Nanobody variants against a Bacteroidota carrier domain protein

The site on this carrier domain-containing protein from Bacteroidota posed a mixed chemical problem. Its helices exposed leucine and alanine side chains close to several acidic residues, so a binder faced both nonpolar surface and carboxylates that are costly to strip of water.

Target sequence: MNENKFIEDFATIFDDTEASELTMDTQFKNLEEWSSLAALGLLAVMEEEYDAELSSKDIEKSETIQDIYNIIKG

Starting nanobody (VHH): QLQLVESGGGLVQAGGSLRLSCTASGSTYAMGWFRQGPGKEREFVASILWRVGSSYYADSVKGRFTISRDNAKNTLYLQMNSLKSEDTAVYYCAAFEREGRYLTVDHWGKGTRVTVSS

Co-folded model of the target and the binder:
């Protein structure tokens, strides 16, 4: 799995936040655009791009983009 | 034009249960429930991706509410258990669509009132 592509896919859930502003260490729940709709968008992107079922609990336990990456990687 | 029709609201005692329904006239990418309590702004309750059934809940309802859907009937459900007075609100069905890069609410129902008495 390509980390650069993962960051790009993650960024698509936002309107104003660009991939260049994000790293694997970004605490995504602290982003200004993080919201319940962003969370639903994250579930959708992970399903569509990675065929991964990310849960509400998975997001609750995660702090960084690396945490989400580790969950879908396996 | 997509139509969303809610039902199932009513008066219930604290600790009780209600099941809300929302029938959609067509297909959607995702659906969910919002609510608006007296003097408050509309807030997210729960949502579900229509195809796969993956769901997301607000912290205030986790463990008490369950969102589900019936594909054959184009119907969204919200099972509300262990109701509290704080759950008193008008509950709105919402349909989400993917607008380019993100999700937006495309349609709202007219709402169904839930009143939880102590």
């Amino acid at each position: 799995m390509n980390e650069n592509k993962f960051i790009e896919d993650f960024a698509t859930i936002f309107d104003d936040t660009e991939a260049s502003e994000l790293t694997m260490d970004t605490q995504f729940k602290n982003l200004e655009e993080w919201s319940s709709l962003a969370a639903l968008g994250l579930l959708a992107v992970m399903e569509e791009e990675y065929d991964a079922e990310l849960s509400s609990k998975d997001i609750e336990k995660s702090e960084t983009i690396q945490d989400i990456y580790n969950i879908i990687k396996g | 034009q997509l139509q969303l029709v809610e039902s199932g609201g009513g008066l219930v005692q604290a600790g009780g249960s209600l099941r809300l329904s929302c029938t959609a006239s067509g297909s959607t990418y995702a659906m969910g429930w919002f609510r608006q309590g007296p003097g408050k702004e509309r807030e997210f309750v729960a949502s579900i991706l229509w195809r796969v059934g993956s769901s997301y809940y607000a912290d205030s309802v986790k463990g008490r509410f369950t969102i589900s859907r019936d594909n054959a009937k184009n119907t969204l459900y919200l099972q509300m258990n262990s109701l509290k007075s704080e759950d008193t609100a008008v509950y709105y069905c919402a349909a989400f669509e993917r607008e380019g890069r993100y999700l937006t609410v495309d349609h709202w129902g007219k709402g169904t009132r839930v009143t939880v008495s102590s």

All structures and binding outcomes here were predicted from models, and none was measured. Numbering ran sequentially along each chain, with no antibody scheme. Each variant was made from, and compared with, the best design so far, called the reference.

1. Y to D at binder position 102 was predicted to have a neutral influence on binding. The tyrosine had rested against target D15, and the aspartate variant could not be placed reliably. The tie suggested that the ring contributed little in this setting. The starting design remained the reference.

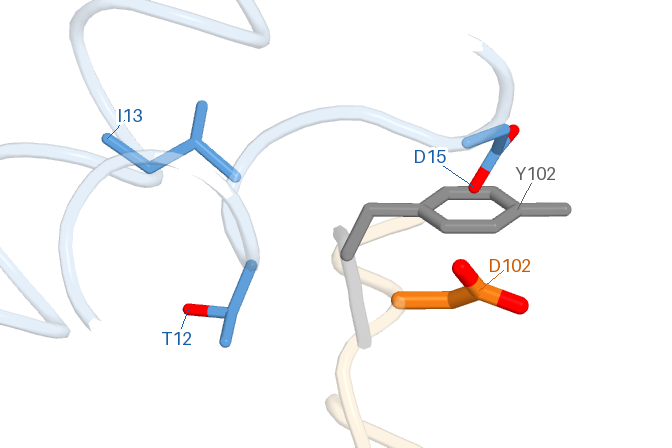
Y to D at position 102, with the old side chain gray, the new one orange, and target T12, I13 and D15 blue. These views use one predicted model apiece and draw its polar contacts as dashes; the description keeps to bonds found in a majority of the models.

2. S to R at position 55 read as a probable loss in predicted affinity. The serine had only grazed target L43 and S56. A long, charged side chain may have been hard to accommodate there, but no dependable pose emerged to show why. Serine stayed.

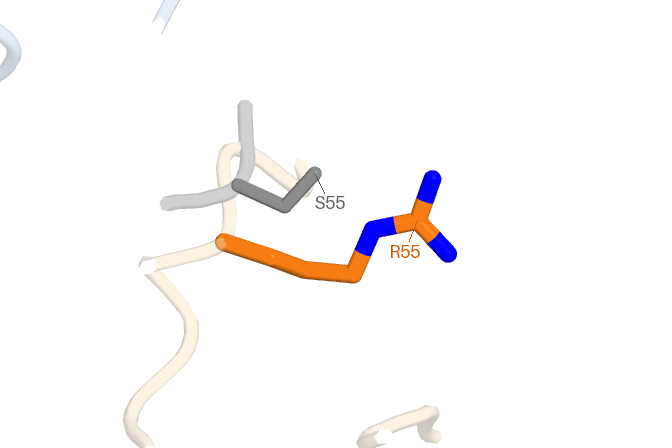
S to R at position 55, with no target residue near enough to draw.

3. L to H at position 49, F to P at 96 and Y to R at 102 together yielded a binder expected to grip less firmly than the reference. Binder L49 had covered target L40, L43 and A44, binder F96 had met target L37 and L40, and binder Y102 had touched target D15. The variant's placement was uncertain. Lost hydrophobic packing was a plausible cause, though no single replacement could be blamed, and none was kept.

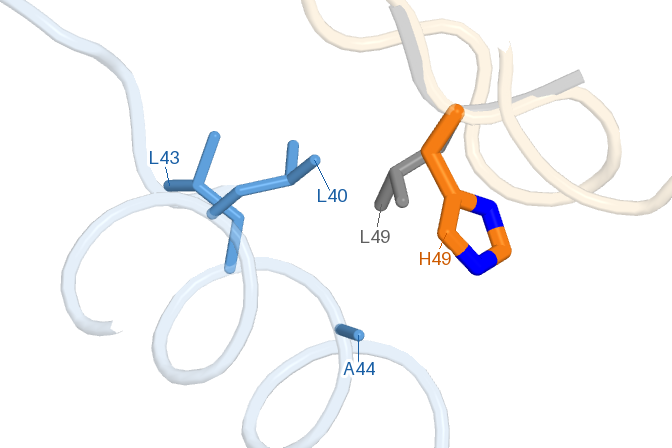
L to H at position 49, laid onto the earlier design's pose, with target L40, L43 and A44.

4. The computed effect of Y to R at position 56 was unfavorable for binding. The tyrosine had spanned target S36, A39, S56 and I59, whereas the arginine variant had no trustworthy pose. A flexible cation was presumably a poor substitute for a ring on this uncharged patch, and tyrosine was retained.

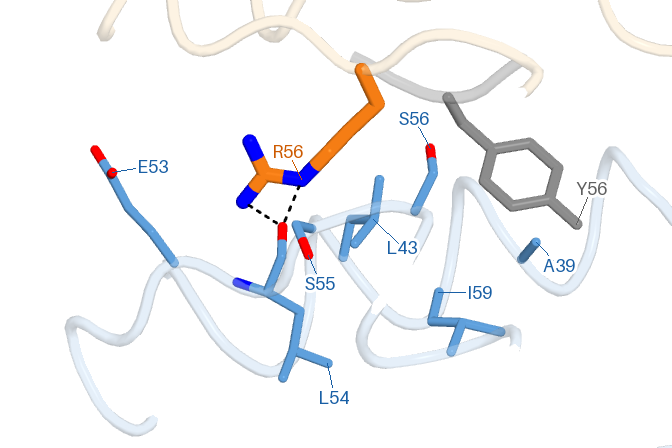
Y to R at position 56, with target residues including A39, L43, S56 and I59.

5. Carrying L to R at position 49, the nanobody was predicted to be a weaker binder than the reference. The leucine had sat against target L40, L43 and A44, and the arginine's contacts could not be established. Those three nonpolar side chains offered nothing to compensate a charge, which probably explained the loss. Leucine stayed.

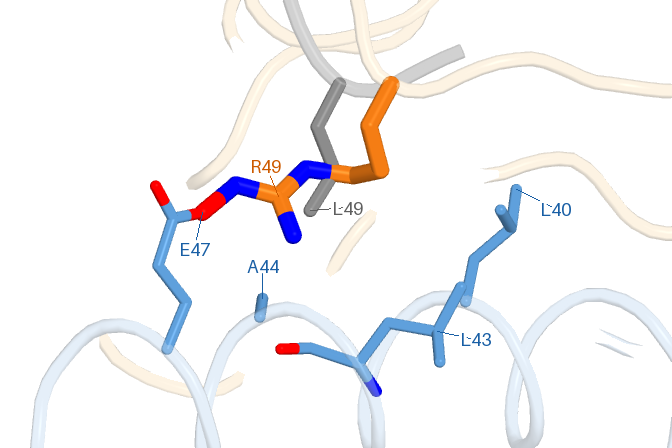
L to R at position 49, with target L40, L43, A44 and E47.

6. R to G at position 101 favored binding in the model. The arginine had leaned on target T12, while glycine only brushed target T12, I13, G41 and V45. Next door, binder Y102 gained a backbone-to-backbone hydrogen bond with target T12 and packing against target F14, although binder R51 lost its salt bridge to target E47. Removing the long side chain may have let the loop settle closer. This variant became the reference.

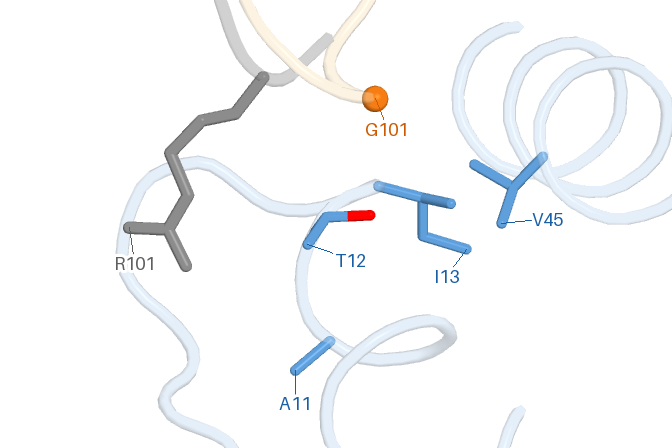
R to G at position 101, with target A11, T12, I13 and V45.

7. Y to H at position 102 probably made no real difference to predicted affinity. Both rings lay against target I13, F14 and D15. Histidine traded the backbone hydrogen bond with target T12 for a hydrogen bond to target D15, and binder R98 added packing against target E48. The smaller aromatic ring seemed to do much the same job, and the reference was unchanged.

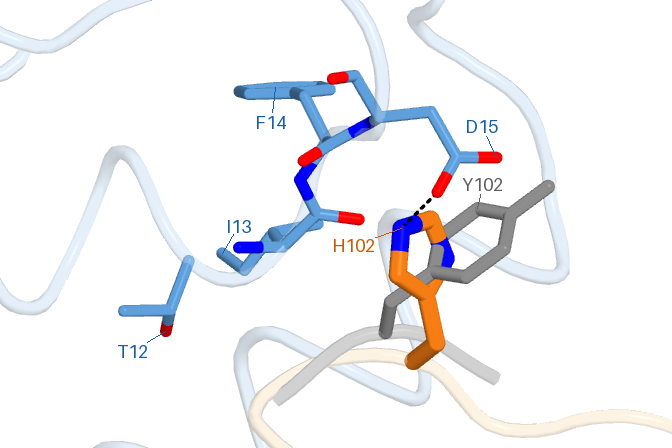
Y to H at position 102, with target T12, I13, F14 and D15.

8. V to S at position 52 yielded a binder modelled to hold the target more firmly. Valine had merely pressed against target E47, whereas serine hydrogen-bonded to it, and binder S54 now did so too. Hydroxyl donors probably suited the carboxylate better than methyl groups, since they can replace some of its bonds to water. The serine was carried forward.

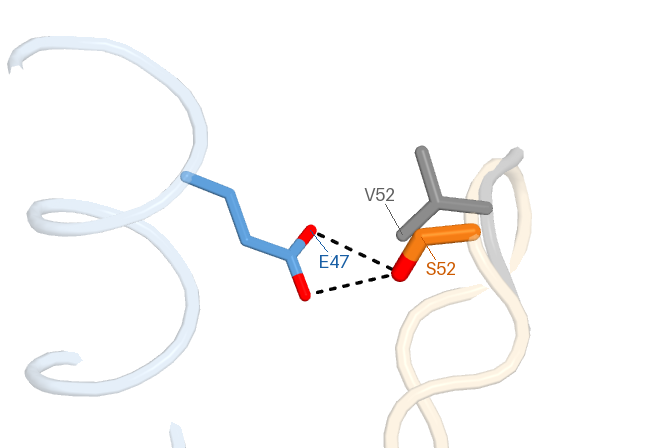
V to S at position 52, with target E47.

9. The predicted effect of G to N at position 101 was favorable for binding. In the current reference, glycine had made a backbone-to-backbone hydrogen bond with target T12. Asparagine instead used its side chain to hydrogen-bond to that threonine and packed against target T12 and V45, while binder Y29 lost its packing on target A44. A compact polar side chain apparently filled the space without arginine's length or charge. This became the reference.

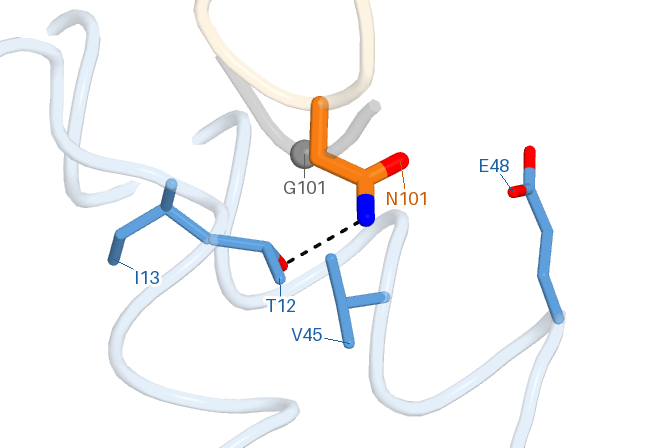
G to N at position 101, with target T12, I13, V45 and E48.

10. Carrying Y to K at position 102, the nanobody was expected to bind far more weakly. Lysine formed a salt bridge with target D15 but gave up the ring's packing on target I13 and F14. New contacts elsewhere, including a salt bridge from binder R51 to target E48, did not compensate. The ring seemed to matter once it covered these hydrophobic residues, which it had not yet done when aspartate was tolerated. Tyrosine stayed.

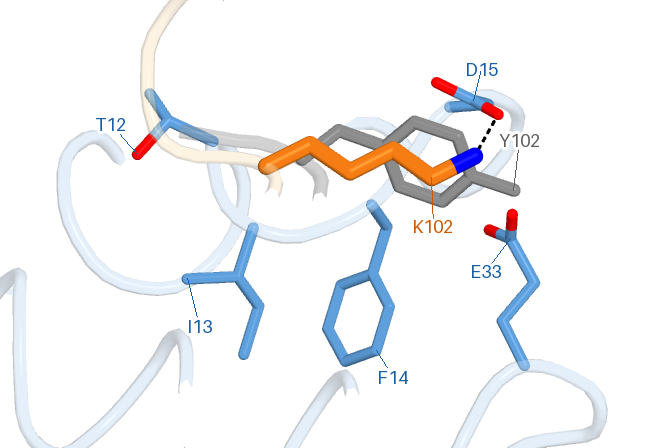
Y to K at position 102, with target T12, I13, F14, D15 and E33.

11. L to I at position 103 had a neutral influence on computed binding. Isoleucine kept the leucine's contacts with target L40 and G41 and also reached target L37. Binder N101 gained packing on target I13, while binder Y29 lost its hydrogen bond to target E48. Either aliphatic isomer appeared to suit this nonpolar stretch of helix, and the reference kept leucine.

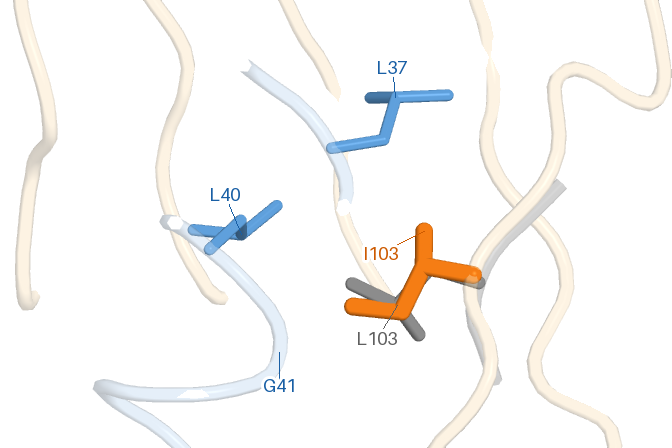
L to I at position 103, with target L37, L40 and G41.

12. S to Y at position 52 read as a probable loss in modelled affinity. The ring lay across target E47 and E48, but the serine's hydrogen bond to target E47 was gone. Extra packing by binder Y29 and N101 did not make up for the change. Covering carboxylates without donating a hydrogen bond was probably costly, as the earlier valine had also suggested. Serine was retained.

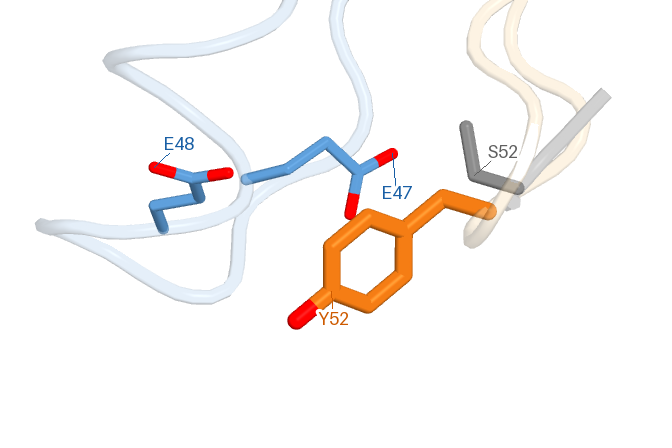
S to Y at position 52, with target E47 and E48.

13. S to N at position 54, R to F at 98 and L to I at 103 together yielded a binder predicted to grip more firmly. Asparagine kept the hydrogen bond to target E47, added one to the backbone of target L54 and packed against target E53. Phenylalanine gave up the arginine's salt bridge with target E48 and only skimmed target A44, while isoleucine again reached target L37. Binder N101 gained a backbone hydrogen bond with target T12, though binder Y29 lost its bond to target E48 and binder E99 came near the like-charged target D15. Isoleucine alone had been neutral, but the gain could not be assigned to any one replacement. All three entered the reference.

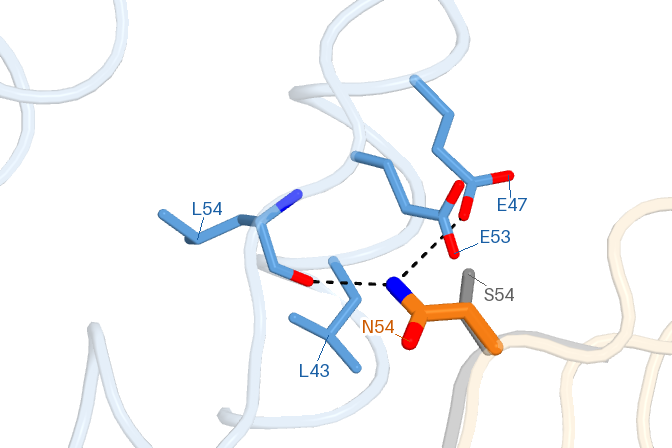
S to N at position 54, with target L43, E47, E53 and L54.

14. The modelled effect of S to T at position 55 was unfavorable for binding. Both side chains made only glancing contact with target L43 and S56, so the contacts did not explain the loss. Serine stayed.

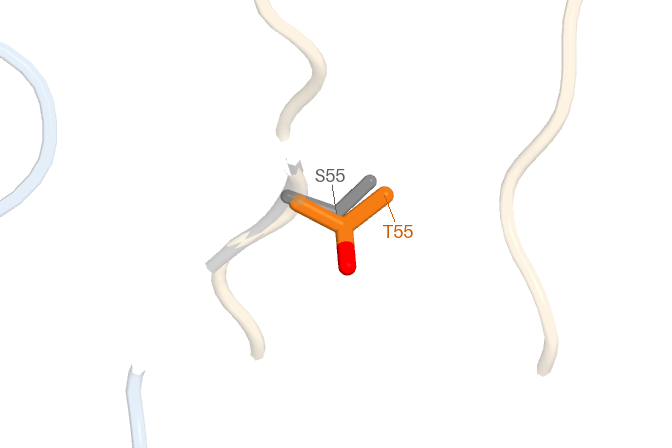
S to T at position 55, with no target residue close enough to appear.

15. Carrying N to L at position 101, the nanobody was predicted to be a far weaker binder. Leucine still touched target T12 and V45, but lost both hydrogen bonds to that threonine and the packing on target I13. Binder Y102 also lost its backbone bond to target T12. The amide had probably helped anchor the loop in a way that a similarly sized hydrocarbon could not, and asparagine was kept.

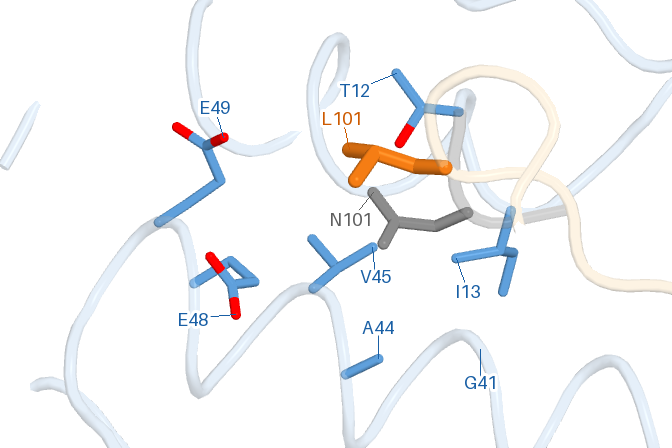
N to L at position 101, with target residues including T12, I13 and V45.

16. S to V at position 47 strongly disfavored binding in the model. Both residues sat against target L40, yet binder N101 and Y102 each lost their backbone hydrogen bond with target T12. The branched side chain may have shifted the binder enough to disturb that loop, despite being chemically compatible with leucine. The reference stood.

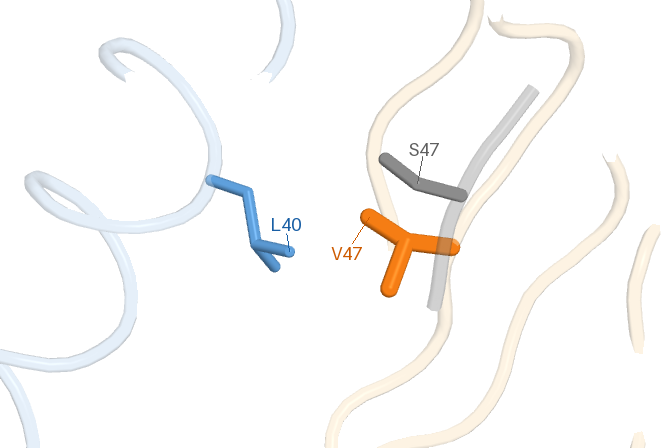
S to V at position 47, with target L40.

17. F to Y at position 98 read as a large loss in predicted affinity. Where phenylalanine had hardly reached target A44, tyrosine packed against target A44 and E48, and binder Y29 regained contacts with both. However, binder N101 lost its backbone bond to target T12 and its packing on target I13. Accommodating the hydroxyl may have pulled the loop away from more valuable contacts. Phenylalanine stayed.

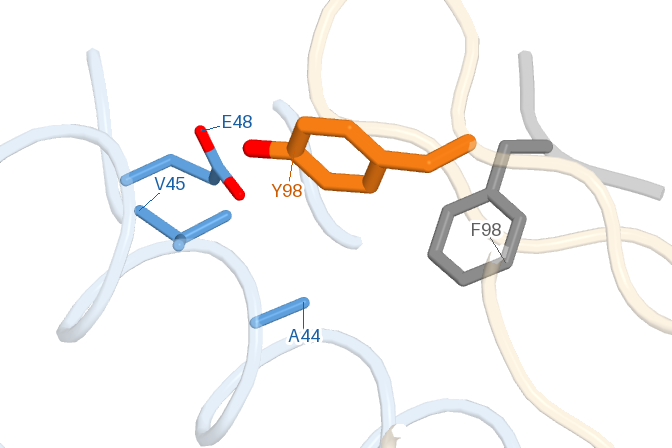
F to Y at position 98, with target A44, V45 and E48.

18. S to T at position 47, I to V at 48 and F to M at 98 together yielded a binder expected to grip far less firmly. Threonine still met target L40, valine lost the isoleucine's faint contact with it, and methionine grazed target A44 as phenylalanine had. Binder N101 lost its backbone bond and packing with target T12. This resembled the result with valine at 47, another branched residue, but the three effects could not be separated. None was kept.

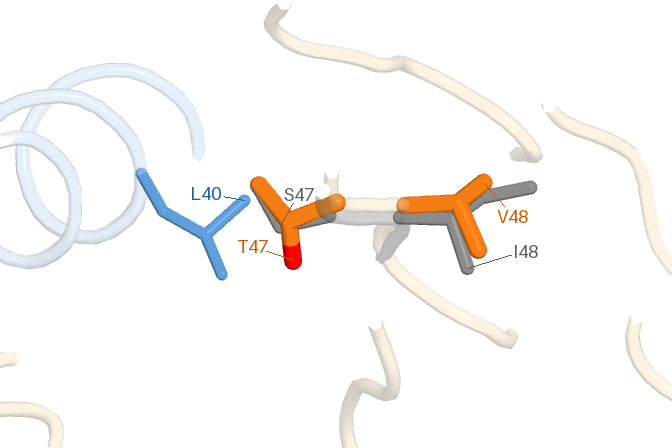
S to T at position 47 and I to V at position 48, with target L40.

19. S to Y at position 52, now with asparagine at binder position 54, was computed to be strongly unfavorable for binding. Tyrosine again replaced the hydrogen bond to target E47 with packing on target E47 and E48. This time binder N54 also lost its bonds to target E47 and L54, and binder N101 lost its backbone bond to target T12. The wider disruption probably explained the heavier penalty. Serine remained.

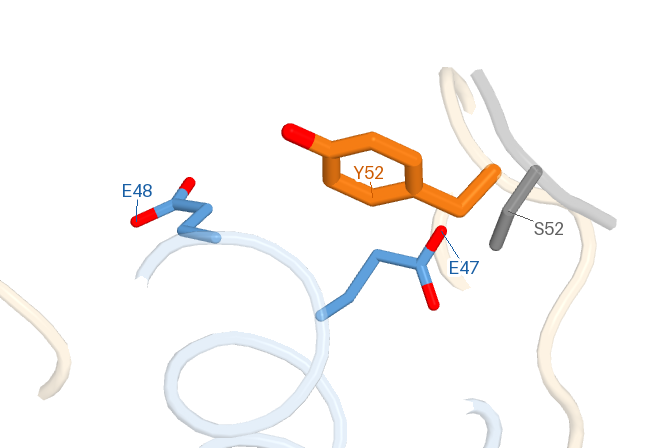
S to Y at position 52, shown beside target E47 and E48.

The best design overall was variant 13, which had a confidently modelled interface and was predicted to bind far better than the start. It differed from the start by carrying S52, N54, F98, N101 and I103.

Final sequence: QLQLVESGGGLVQAGGSLRLSCTASGSTYAMGWFRQGPGKEREFVASILWRSGNSYYADSVKGRFTISRDNAKNTLYLQMNSLKSEDTAVYYCAAFEFEGNYITVDHWGKGTRVTVSS

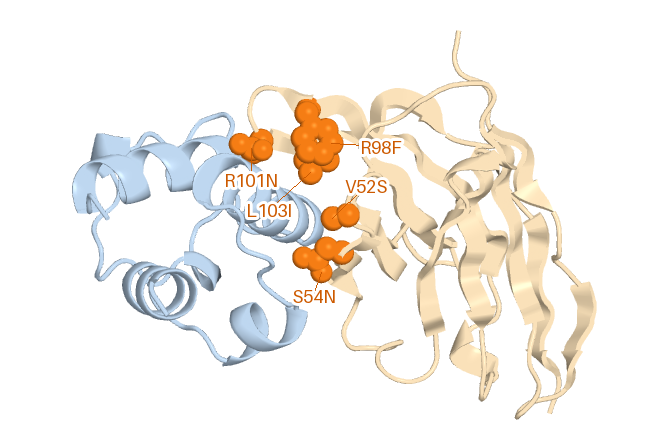
The whole final complex, with the target pale blue, the binder pale orange and side chains that differ from the start as orange spheres.

Against this target, the predictions favored a hydrophobic center bordered by compact, neutral hydrogen-bonding groups. Binder L49, F96 and either leucine or isoleucine at 103 covered the helix around target L37, L40 and L43. Binder F44 and Y56 added aromatic packing around target S36, and binder K62 paired with target E60. At the edges, the models favored serine at binder position 52 and a donor such as asparagine at 54 for target E47, asparagine at 101 for target T12, and a tyrosine or histidine ring at 102 over target I13, F14 and D15.

The predictions disfavored arginine at binder positions 49 and 56, arginine or threonine at 55, valine at 47, valine or tyrosine at 52, tyrosine at 98, arginine or leucine at 101, and lysine at 102. Although the target was acidic, no variant that introduced arginine or lysine improved predicted binding. Most of the largest losses coincided with broken backbone hydrogen bonds to target T12, so the models favored side chains that left binder positions 101 and 102 seated against that threonine.